# Mutations in a minibinder against Gleimia 8-oxo-dGTP diphosphatase

The target was 8-oxo-dGTP diphosphatase from Gleimia.

Target sequence: MTPLLAPVVAAAIFNPHAKDPQILCAQRAYPDNLRGKWELPGGKVEPGEEYTTAIMREIREELRTEITLHSPILNPGSSDGSWPILNGRVMHVWLATCTTAPTHHDDHLAIRWCSFTEASHLDWLSPNIPIMKAAFQVLTEAKRTNSLRPLGNL

Starting binder sequence: SSEREEEVRQLLKALESYKQNLEELRKEGGDPEEVEEIIKEIENSPLYRELVENNPELKKLFDEVKALLEEVKRRFEESQ

Backbone model:
Amino acid sequence: MTPLLAPVVAAAIFNPHAKDPQILCAQRAYPDNLRGKWELPGGKVEPGEEYTTAIMREIREELRTEITLHSPILNPGSSDGSWPILNGRVMHVWLATCTTAPTHHDDHLAIRWCSFTEASHLDWLSPNIPIMKAAFQVLTEAKRTNSLRPLGNL
Amino acid sequence: SSEREEEVRQLLKALESYKQNLEELRKEGGDPEEVEEIIKEIENSPLYRELVENNPELKKLFDEVKALLEEVKRRFEESQ
Repeated sequence: MTPLLAPVVAAAIFNPHAKDPQILCAQRAYPDNLRGKWELPGGKVEPGEEYTTAIMREIREELRTEITLHSPILNPGSSDGSWPILNGRVMHVWLATCTTAPTHHDDHLAIRWCSFTEASHLDWLSPNIPIMKAAFQVLTEAKRTNSLRPLGNL
Repeated sequence: SSEREEEVRQLLKALESYKQNLEELRKEGGDPEEVEEIIKEIENSPLYRELVENNPELKKLFDEVKALLEEVKRRFEESQ
């Protein structure tokens, strides 16, 4: 059965070469009421589309780069690991690395590589705040234990 | 089933949020396009049709939100 509202997929893209953990944060260009708010980049899953295909497509479209997916960022409060976001949708999130330097276009006003401290001062979409924090927690632990590994072509 | 009960609960909660958003747009002025797109997506969903058959409270709230949406659309169009 088709879900009531299409889920959103997003990438917490990290810089594997940064000494301190960094994640790419994106500043929304639209709609007007959300313009200037910060988010993890991503978009809606299309009918019949696998979630991992959707996130690769969205990042290619928005940031003009290819990503390699790493660990999912799972919400312990949900059975499928998804996070509640605006408008009654849910979001599935992965850590990822990109193959070339990302660039921003019509969807975003800006993109920034942020440490946790820097990210914490951005004006996030409110539901993205716990997700951003969880992404930094997973990334920090994985770097500390040297346990980051790609998921392959899922 | 418990899955359908959860879907109904989540949709009722979302509809209250859309109603609140539309009330703010009515007061402050603003384009309801994003809420309109969401309402259309829900209404066209086969799952929505299944849910309303067994949940008159859901149908009532959905219809209330649709009516408010049309009012906000009219006001926005008049303000342009």

All structures were modeled, and every effect on binding is a prediction drawn from them rather than a measurement.

## Leu11 to Gln and Ser45 to Val

With Leu11 to Gln and Ser45 to Val engineered into the starting binder, the target was predicted to find it a looser partner. Leu11, in helix 1, had rested against target Leu4, which the loop residue Ser45 only grazed. The variant could not be placed reliably, and neither mutation could be singled out. The starting design remained the baseline.

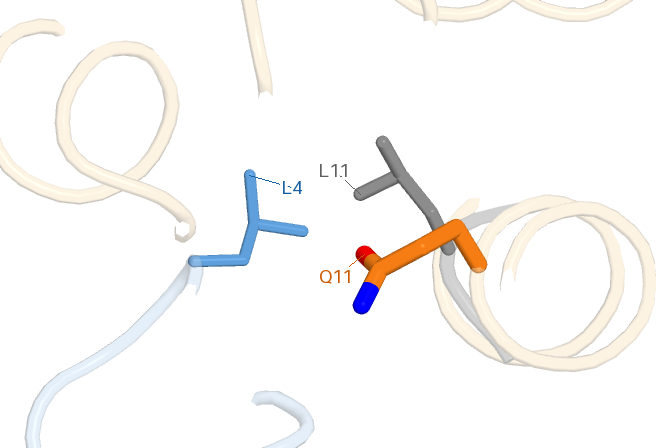
Leu11 to Gln near target Leu4, overlaid on the earlier pose, with the old side chain gray, the new one orange and target residues blue. These views use one predicted model apiece and draw its polar contacts as dashes; only those that persist from model to model count as bonds in the text.

## Gln10 to Arg and Val35 to Leu

The variant with Gln10 to Arg and Val35 to Leu was a stronger predicted binder and became the baseline. Gln10, in helix 1, had made no lasting contact, whereas the longer arginine reached target Val90. Binder Glu7 also gained a hydrogen bond to the backbone of target Leu4. Position 35, in helix 2, had no persistent contact either way, so the contacts pointed to Arg10 without isolating it.

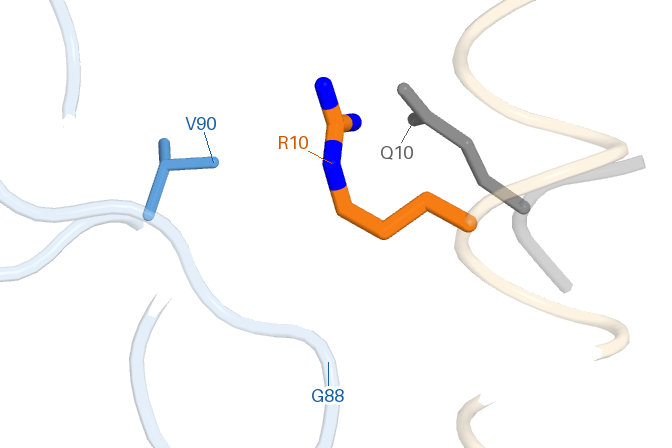
Gln10 to Arg, with target Gly88 and Val90.

## Glu6 to Met and Glu41 to Lys

Under Glu6 to Met and Glu41 to Lys, predicted affinity moved sharply downward. Glu6 had only brushed target Ser78 and Ser79. Glu41, in helix 2, had packed against target Leu5, hydrogen-bonded to the backbone of Ala6 and formed a salt bridge with Arg89. No dependable pose emerged, plausibly because lysine put a positive charge beside that arginine.

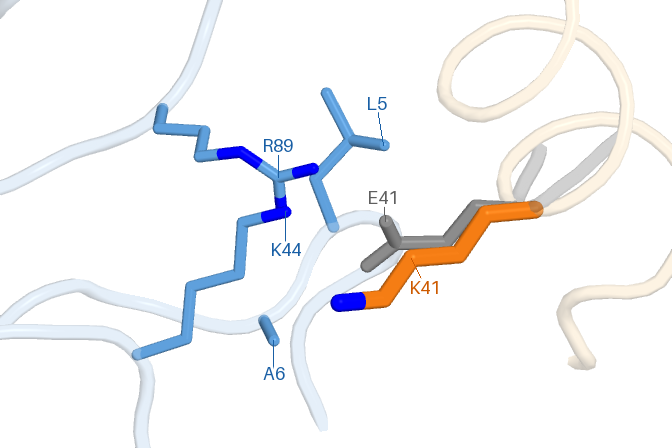
Glu41 to Lys, overlaid on the earlier pose, with target Leu5, Ala6, Lys44 and Arg89.

## Glu7 to Ile and Tyr18 to His

Next to the baseline, the variant with Glu7 to Ile and Tyr18 to His was predicted to bind far worse. Both helix 1 residues had combined packing with a hydrogen bond to the target backbone, Glu7 at Leu4 and Tyr18 at Asn87. Isoleucine has no polar side-chain group, and histidine is shorter than tyrosine, but the pose was too uncertain to show which mattered.

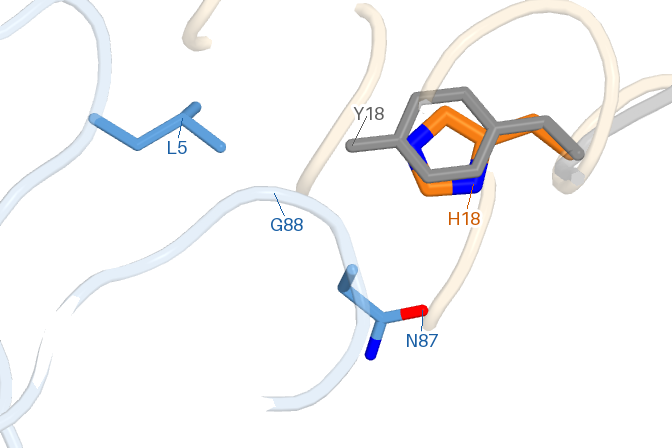
Tyr18 to His, with target Leu5, Asn87 and Gly88.

## Ala14 to Val and Tyr48 to Ile

Ala14 to Val and Tyr48 to Ile left the design a weaker predicted binder. Val14, in helix 1, and Ile48, in helix 3, turned glancing contacts into packing against target Gly88 and Leu4, respectively. Meanwhile, binder Arg4 left target Met1, binder Arg10 left target Val90, and binder Glu7 lost its hydrogen bond. Closer local packing had not improved the design as a whole.

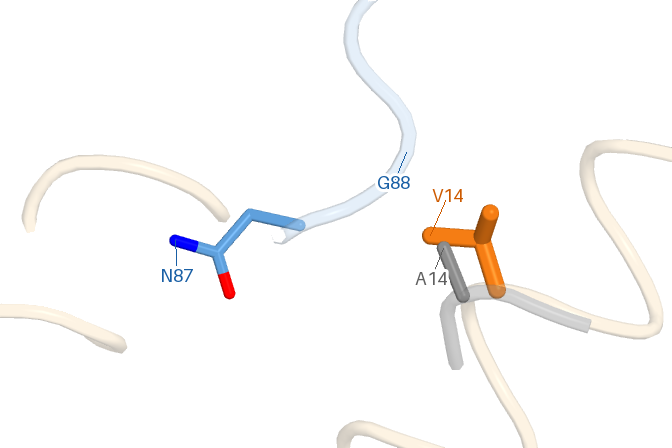
Ala14 to Val, with target Asn87 and Gly88.

## Glu3 to Asp and Tyr18 to Asp

Once Glu3 to Asp and Tyr18 to Asp were introduced, the target was expected to find the binder a much looser partner. Glu3 had lain against target Met1, and Tyr18 against target Asn87. The variant had no trustworthy pose. As with histidine, a smaller, more polar residue at position 18 accompanied a large decline, suggesting a need for nonpolar bulk.

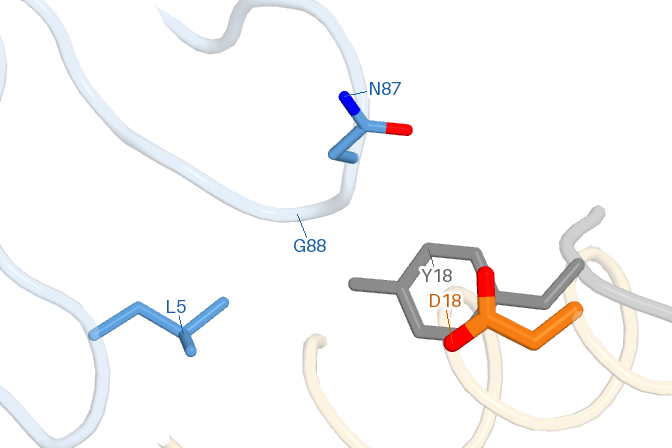
Tyr18 to Asp, with target Leu5, Asn87 and Gly88.

## Ala14 to Leu

The Ala14 to Leu variant was a stronger predicted binder and became the baseline. Leucine settled against target Gly88, which alanine had scarcely reached, and probably filled space left open by the glycine. Binder Arg4, Glu7 and Arg10 lost the same contacts as in the Val14 variant, so those losses alone were unlikely to explain that earlier decline. Valine's shape or the accompanying Ile48 could have been responsible.

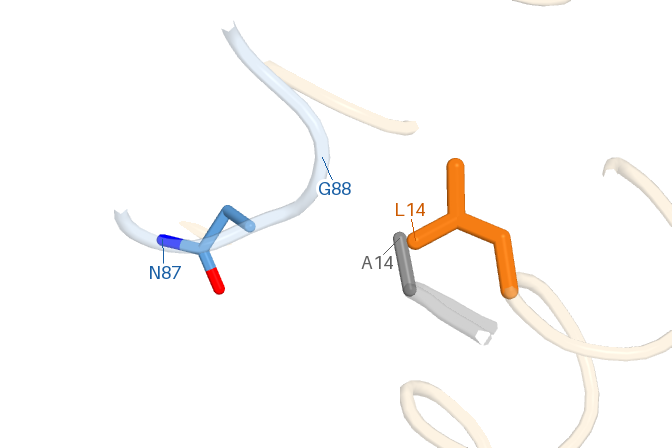
Ala14 to Leu, with target Asn87 and Gly88.

## Leu11 to Phe and Leu47 to Asp

Under Leu11 to Phe and Leu47 to Asp, computed affinity moved downward. Phe11 preserved the packing against target Leu4. Leu47, in helix 3, had also packed there, but aspartate only skimmed target Thr2 and Leu4. Replacing a hydrophobic neighbor of that leucine with a charge was the likelier cost.

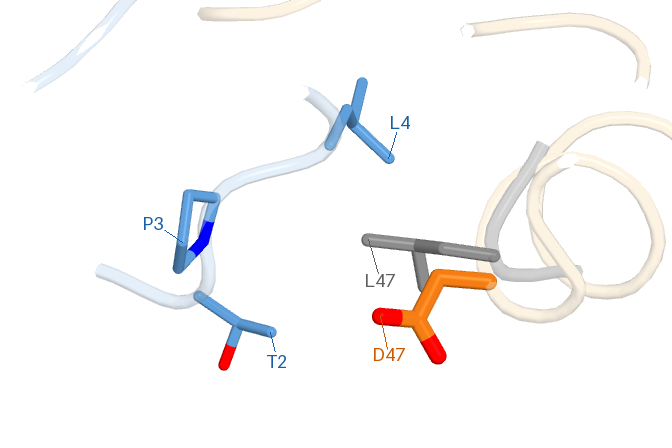
Leu47 to Asp, with target Thr2, Pro3 and Leu4.

## Tyr18 to Phe and Ile38 to Ala

Relative to the baseline, the variant with Tyr18 to Phe and Ile38 to Ala was predicted to bind better, and it was carried forward. Phe18, lacking the hydroxyl, gave up the hydrogen bond to target Asn87 and packed against target Leu5. Ala38, in helix 2, likewise left Asn87 but stayed on Leu5.

The pose shifted. Binder Arg10 now lay against target Met1 and Leu4 and hydrogen-bonded to the backbone of Thr2, while binder Leu14 and Leu47 came off target Gly88 and Leu4, respectively. The trimmed side chains may together have allowed a better seating. The ring at position 18 appeared to matter more than its hydroxyl.

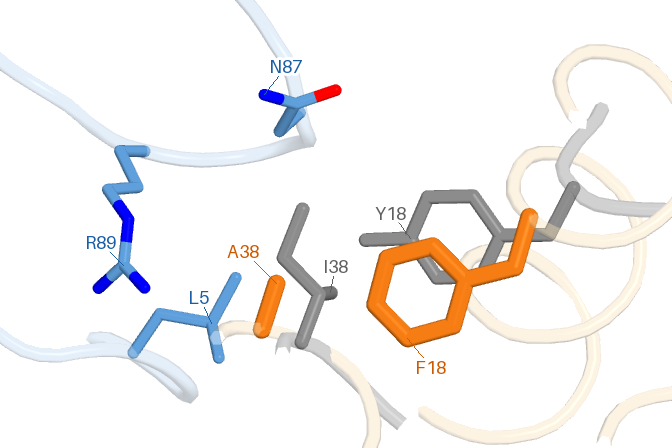
Ile38 to Ala and Tyr18 to Phe, with target Leu5, Asn87 and Arg89.

## Ser17 to Met and Glu37 to Asp

Ser17 to Met and Glu37 to Asp made the design a stronger predicted binder, and it became the baseline. Ser17, in helix 1, had made no sustained contact, but the long, flexible methionine lay across target Asn87 and Gly88. Binder Asn21 gained a hydrogen bond to Asn87. Asp37, in helix 2, kept the salt bridge to target Lys44, leaving methionine the more plausible source of the gain.

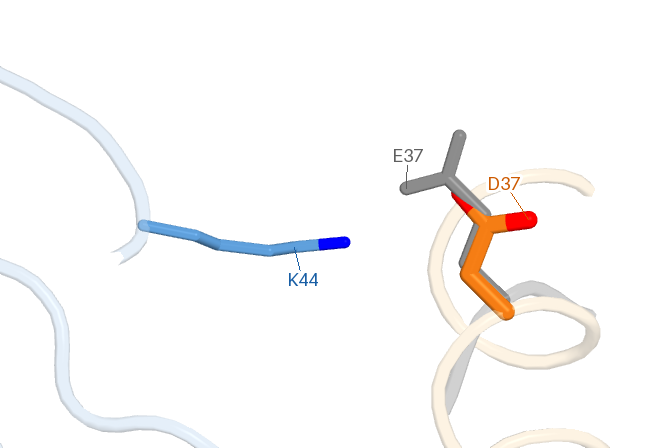
Glu37 to Asp, with target Lys44.

## Asn21 to His and Leu25 to Val

With Asn21 to His and Leu25 to Val in helix 1, the target was predicted to find the binder a looser partner. His21 barely reached target Asn87, to which asparagine had hydrogen-bonded, and Val25 lost a faint contact with target Asn33. The imidazole probably could not reproduce the amide's bonding geometry.

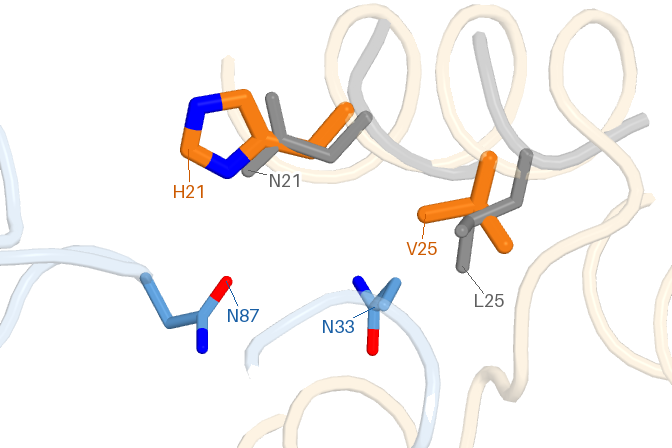
Asn21 to His and Leu25 to Val, with target Asn33 and Asn87.

## Arg10 to Glu and Glu43 to Lys

The variant with Arg10 to Glu and Glu43 to Lys was a weaker predicted binder than the baseline. Glu10 only grazed target Leu4, giving up arginine's packing and its hydrogen bond to the backbone of target Thr2. Position 43, in helix 2, made no stable contact before or after. A short acidic side chain seemed a poor match for the target's largely nonpolar N-terminus.

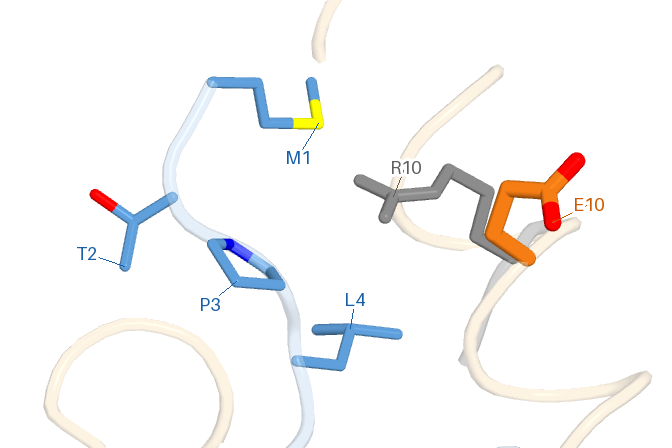
Arg10 to Glu, with target Met1, Thr2, Pro3 and Leu4.

## Leu14 to Ala and Met17 to Thr

Under Leu14 to Ala and Met17 to Thr, predicted affinity fell steeply. Leu14 had by now been covering target Leu4 and Leu5, whereas alanine hardly met Leu4. Thr17 did not hold target Asn87 or Gly88, and binder Glu34 came off target Pro31. Shortening both side chains presumably removed much of the surface buried by helix 1.

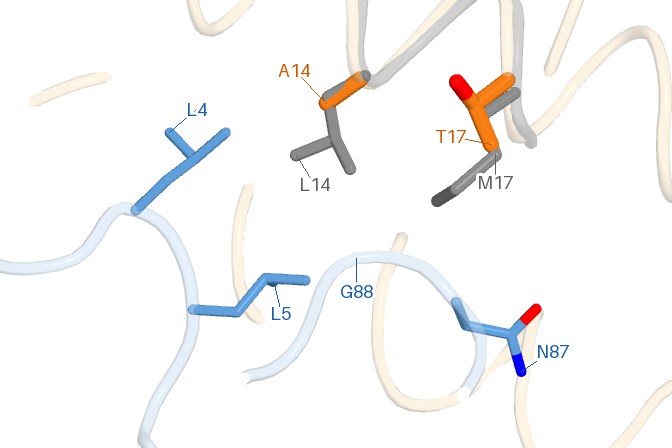
Leu14 to Ala and Met17 to Thr, with target Leu4, Leu5, Asn87 and Gly88.

## Ala38 to Leu and Ile42 to Ala

Beside the baseline, the variant with Ala38 to Leu and Ile42 to Ala was predicted to bind far worse. Leu38 added packing on target Asn87, but Ala42, in helix 2, largely lost isoleucine's hold on target Leu4 and Leu5. Binder Glu34 gained a hydrogen bond to Asn87, and binder Ser45 and Leu47 closed on Leu4. However, binder Arg10 left target Thr2 and Leu4, and binder Met17 left target Gly88. The new contacts apparently did not compensate.

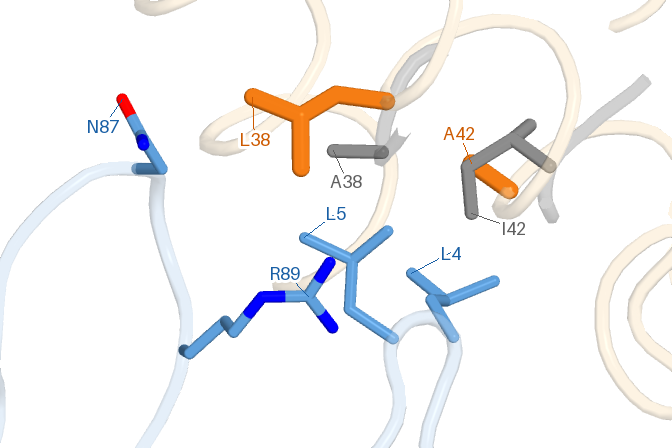
Ala38 to Leu and Ile42 to Ala, with target Leu4, Leu5, Asn87 and Arg89.

## Arg10 to Val and Glu41 to Leu

Arg10 to Val and Glu41 to Leu left the design a much weaker predicted binder, with no well-defined pose. Neither new side chain could supply the former hydrogen bonds to the backbone of target Thr2 and Ala6. Leu41 also could not pair with target Arg89, suggesting that removing the acid was costly even without reversing its charge.

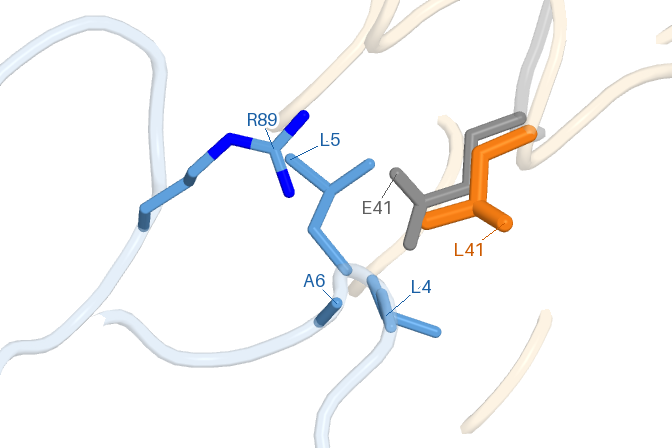
Glu41 to Leu, overlaid on the earlier pose, with target Leu4, Leu5, Ala6 and Arg89.

## Ile42 to Val

With Ile42 to Val alone, the target was expected to find the binder a looser partner. Valine kept the contact with target Leu5 but no longer packed against Leu4, and binder Asn21 lost its hydrogen bond to target Asn87. Isoleucine's extra carbon appeared necessary to span the two leucines.

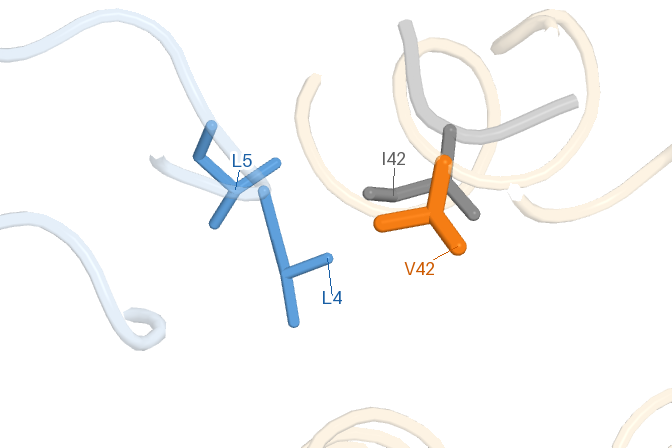
Ile42 to Val, with target Leu4 and Leu5.

## Arg10 to Leu and Leu11 to Arg

The variant with Arg10 to Leu and Leu11 to Arg was about equal to the baseline in predicted binding and was not carried forward. Both new residues packed against target Leu4, Arg11 presumably through its aliphatic stem, but position 10 lost target Met1 and Thr2. Binder Leu14 left Leu4, and binder Glu34 traded target Arg28 and Pro31 for a salt bridge with Lys44. Arg10's hydrogen bond thus seemed dispensable in this combination.

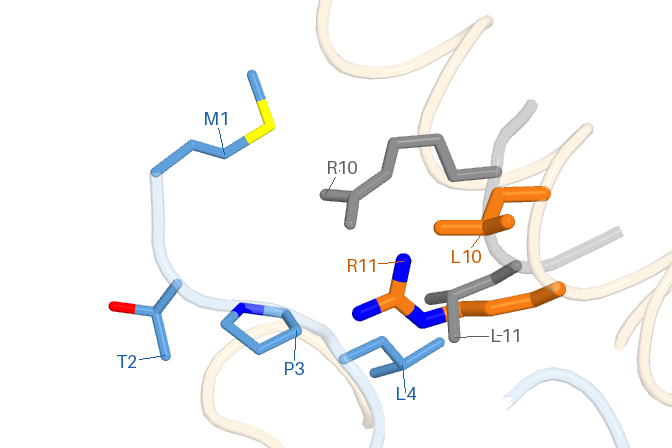
Arg10 to Leu and Leu11 to Arg, with target Met1, Thr2, Pro3 and Leu4.

## Ala38 to Lys and Ile42 to Tyr

Under Ala38 to Lys and Ile42 to Tyr, computed affinity dropped sharply, and the binder could not be positioned reliably. Both original residues had packed against target Leu5, with Ile42 also on Leu4. The larger replacements may have crowded this patch, and lysine would have brought a positive charge near target Arg89.

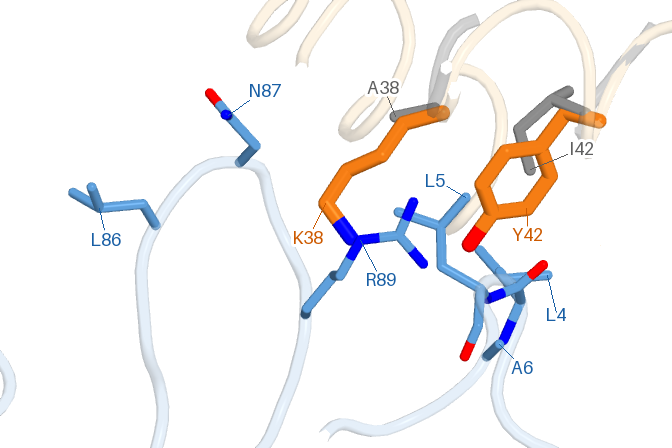
Ala38 to Lys and Ile42 to Tyr, overlaid on the earlier pose, with target Leu4, Leu5, Asn87 and Arg89.

## Leu14 to Gln and Glu41 to Trp

Compared with the baseline, the variant with Leu14 to Gln and Glu41 to Trp was predicted to bind far worse, and its pose was unresolved. Glutamine put a polar amide where leucine had covered target Leu4 and Leu5. Tryptophan replaced the acidic partner of target Arg89 with a bulky ring. Either mutation could have disrupted the interface.

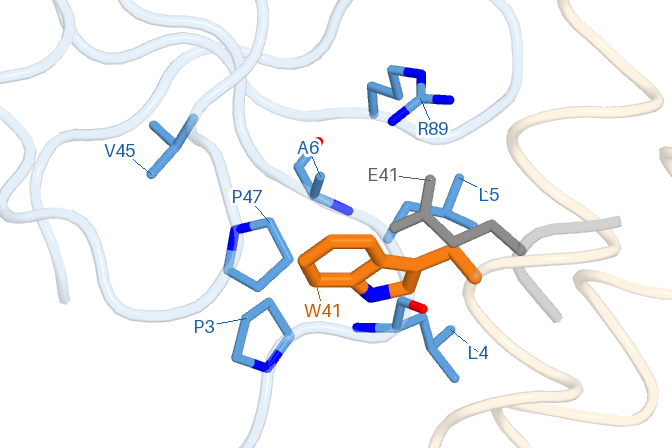
Glu41 to Trp, with target Leu4, Leu5, Ala6 and Arg89.

## Final design and the target's preferences

The best design carried Gln10 to Arg, Ala14 to Leu, Ser17 to Met, Tyr18 to Phe, Val35 to Leu, Glu37 to Asp and Ile38 to Ala. It was predicted to bind far better than the starting design, and its interface was modeled with confidence.

Final binder sequence: SSEREEEVRRLLKLLEMFKQNLEELRKEGGDPEELEDAIKEIENSPLYRELVENNPELKKLFDEVKALLEEVKRRFEESQ

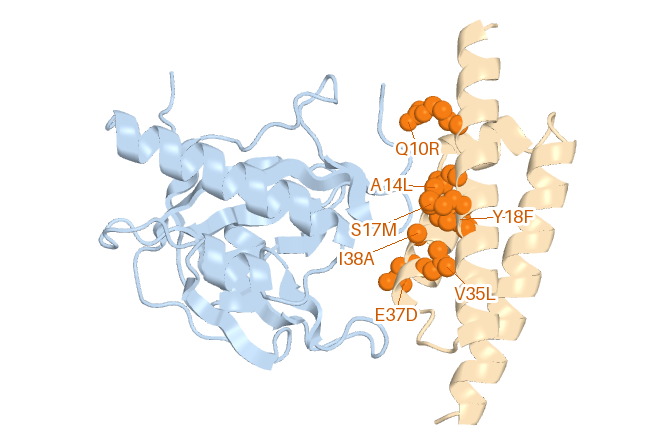
The final complex, with the target pale blue, the binder pale orange and side chains that differ from the start shown as orange spheres.

The predictions favored a closely fitted hydrophobic surface around target Leu4 and Leu5. Binder Leu14 and Ile42 each spanned both residues, and single mutations supported them over alanine and valine, respectively. A small Ala38, introduced with an aromatic Phe18, suited Leu5. Positions 10 and 11 favored side chains long enough to cover Leu4, with leucine and arginine tolerated in either order.

Around this core, the models favored a long nonpolar Met17 over target Asn87 and Gly88, with Asn21 hydrogen-bonding to Asn87 and Leu35 packed against it. Acidic residues met the basic side chains on the target's strands: binder Glu34 paired with Arg28, Asp37 with Lys44 and Glu41 with Arg89. Every variant that replaced Glu41 lost a reliable pose, although each carried a second mutation.

Mostly on the evidence of paired mutations, the predictions argued against removing the acid at binder position 41, placing one at position 10, or putting smaller polar residues at position 18. They also disfavored shortening positions 14, 17 or 42, and adding bulk at positions 38 and 42 together.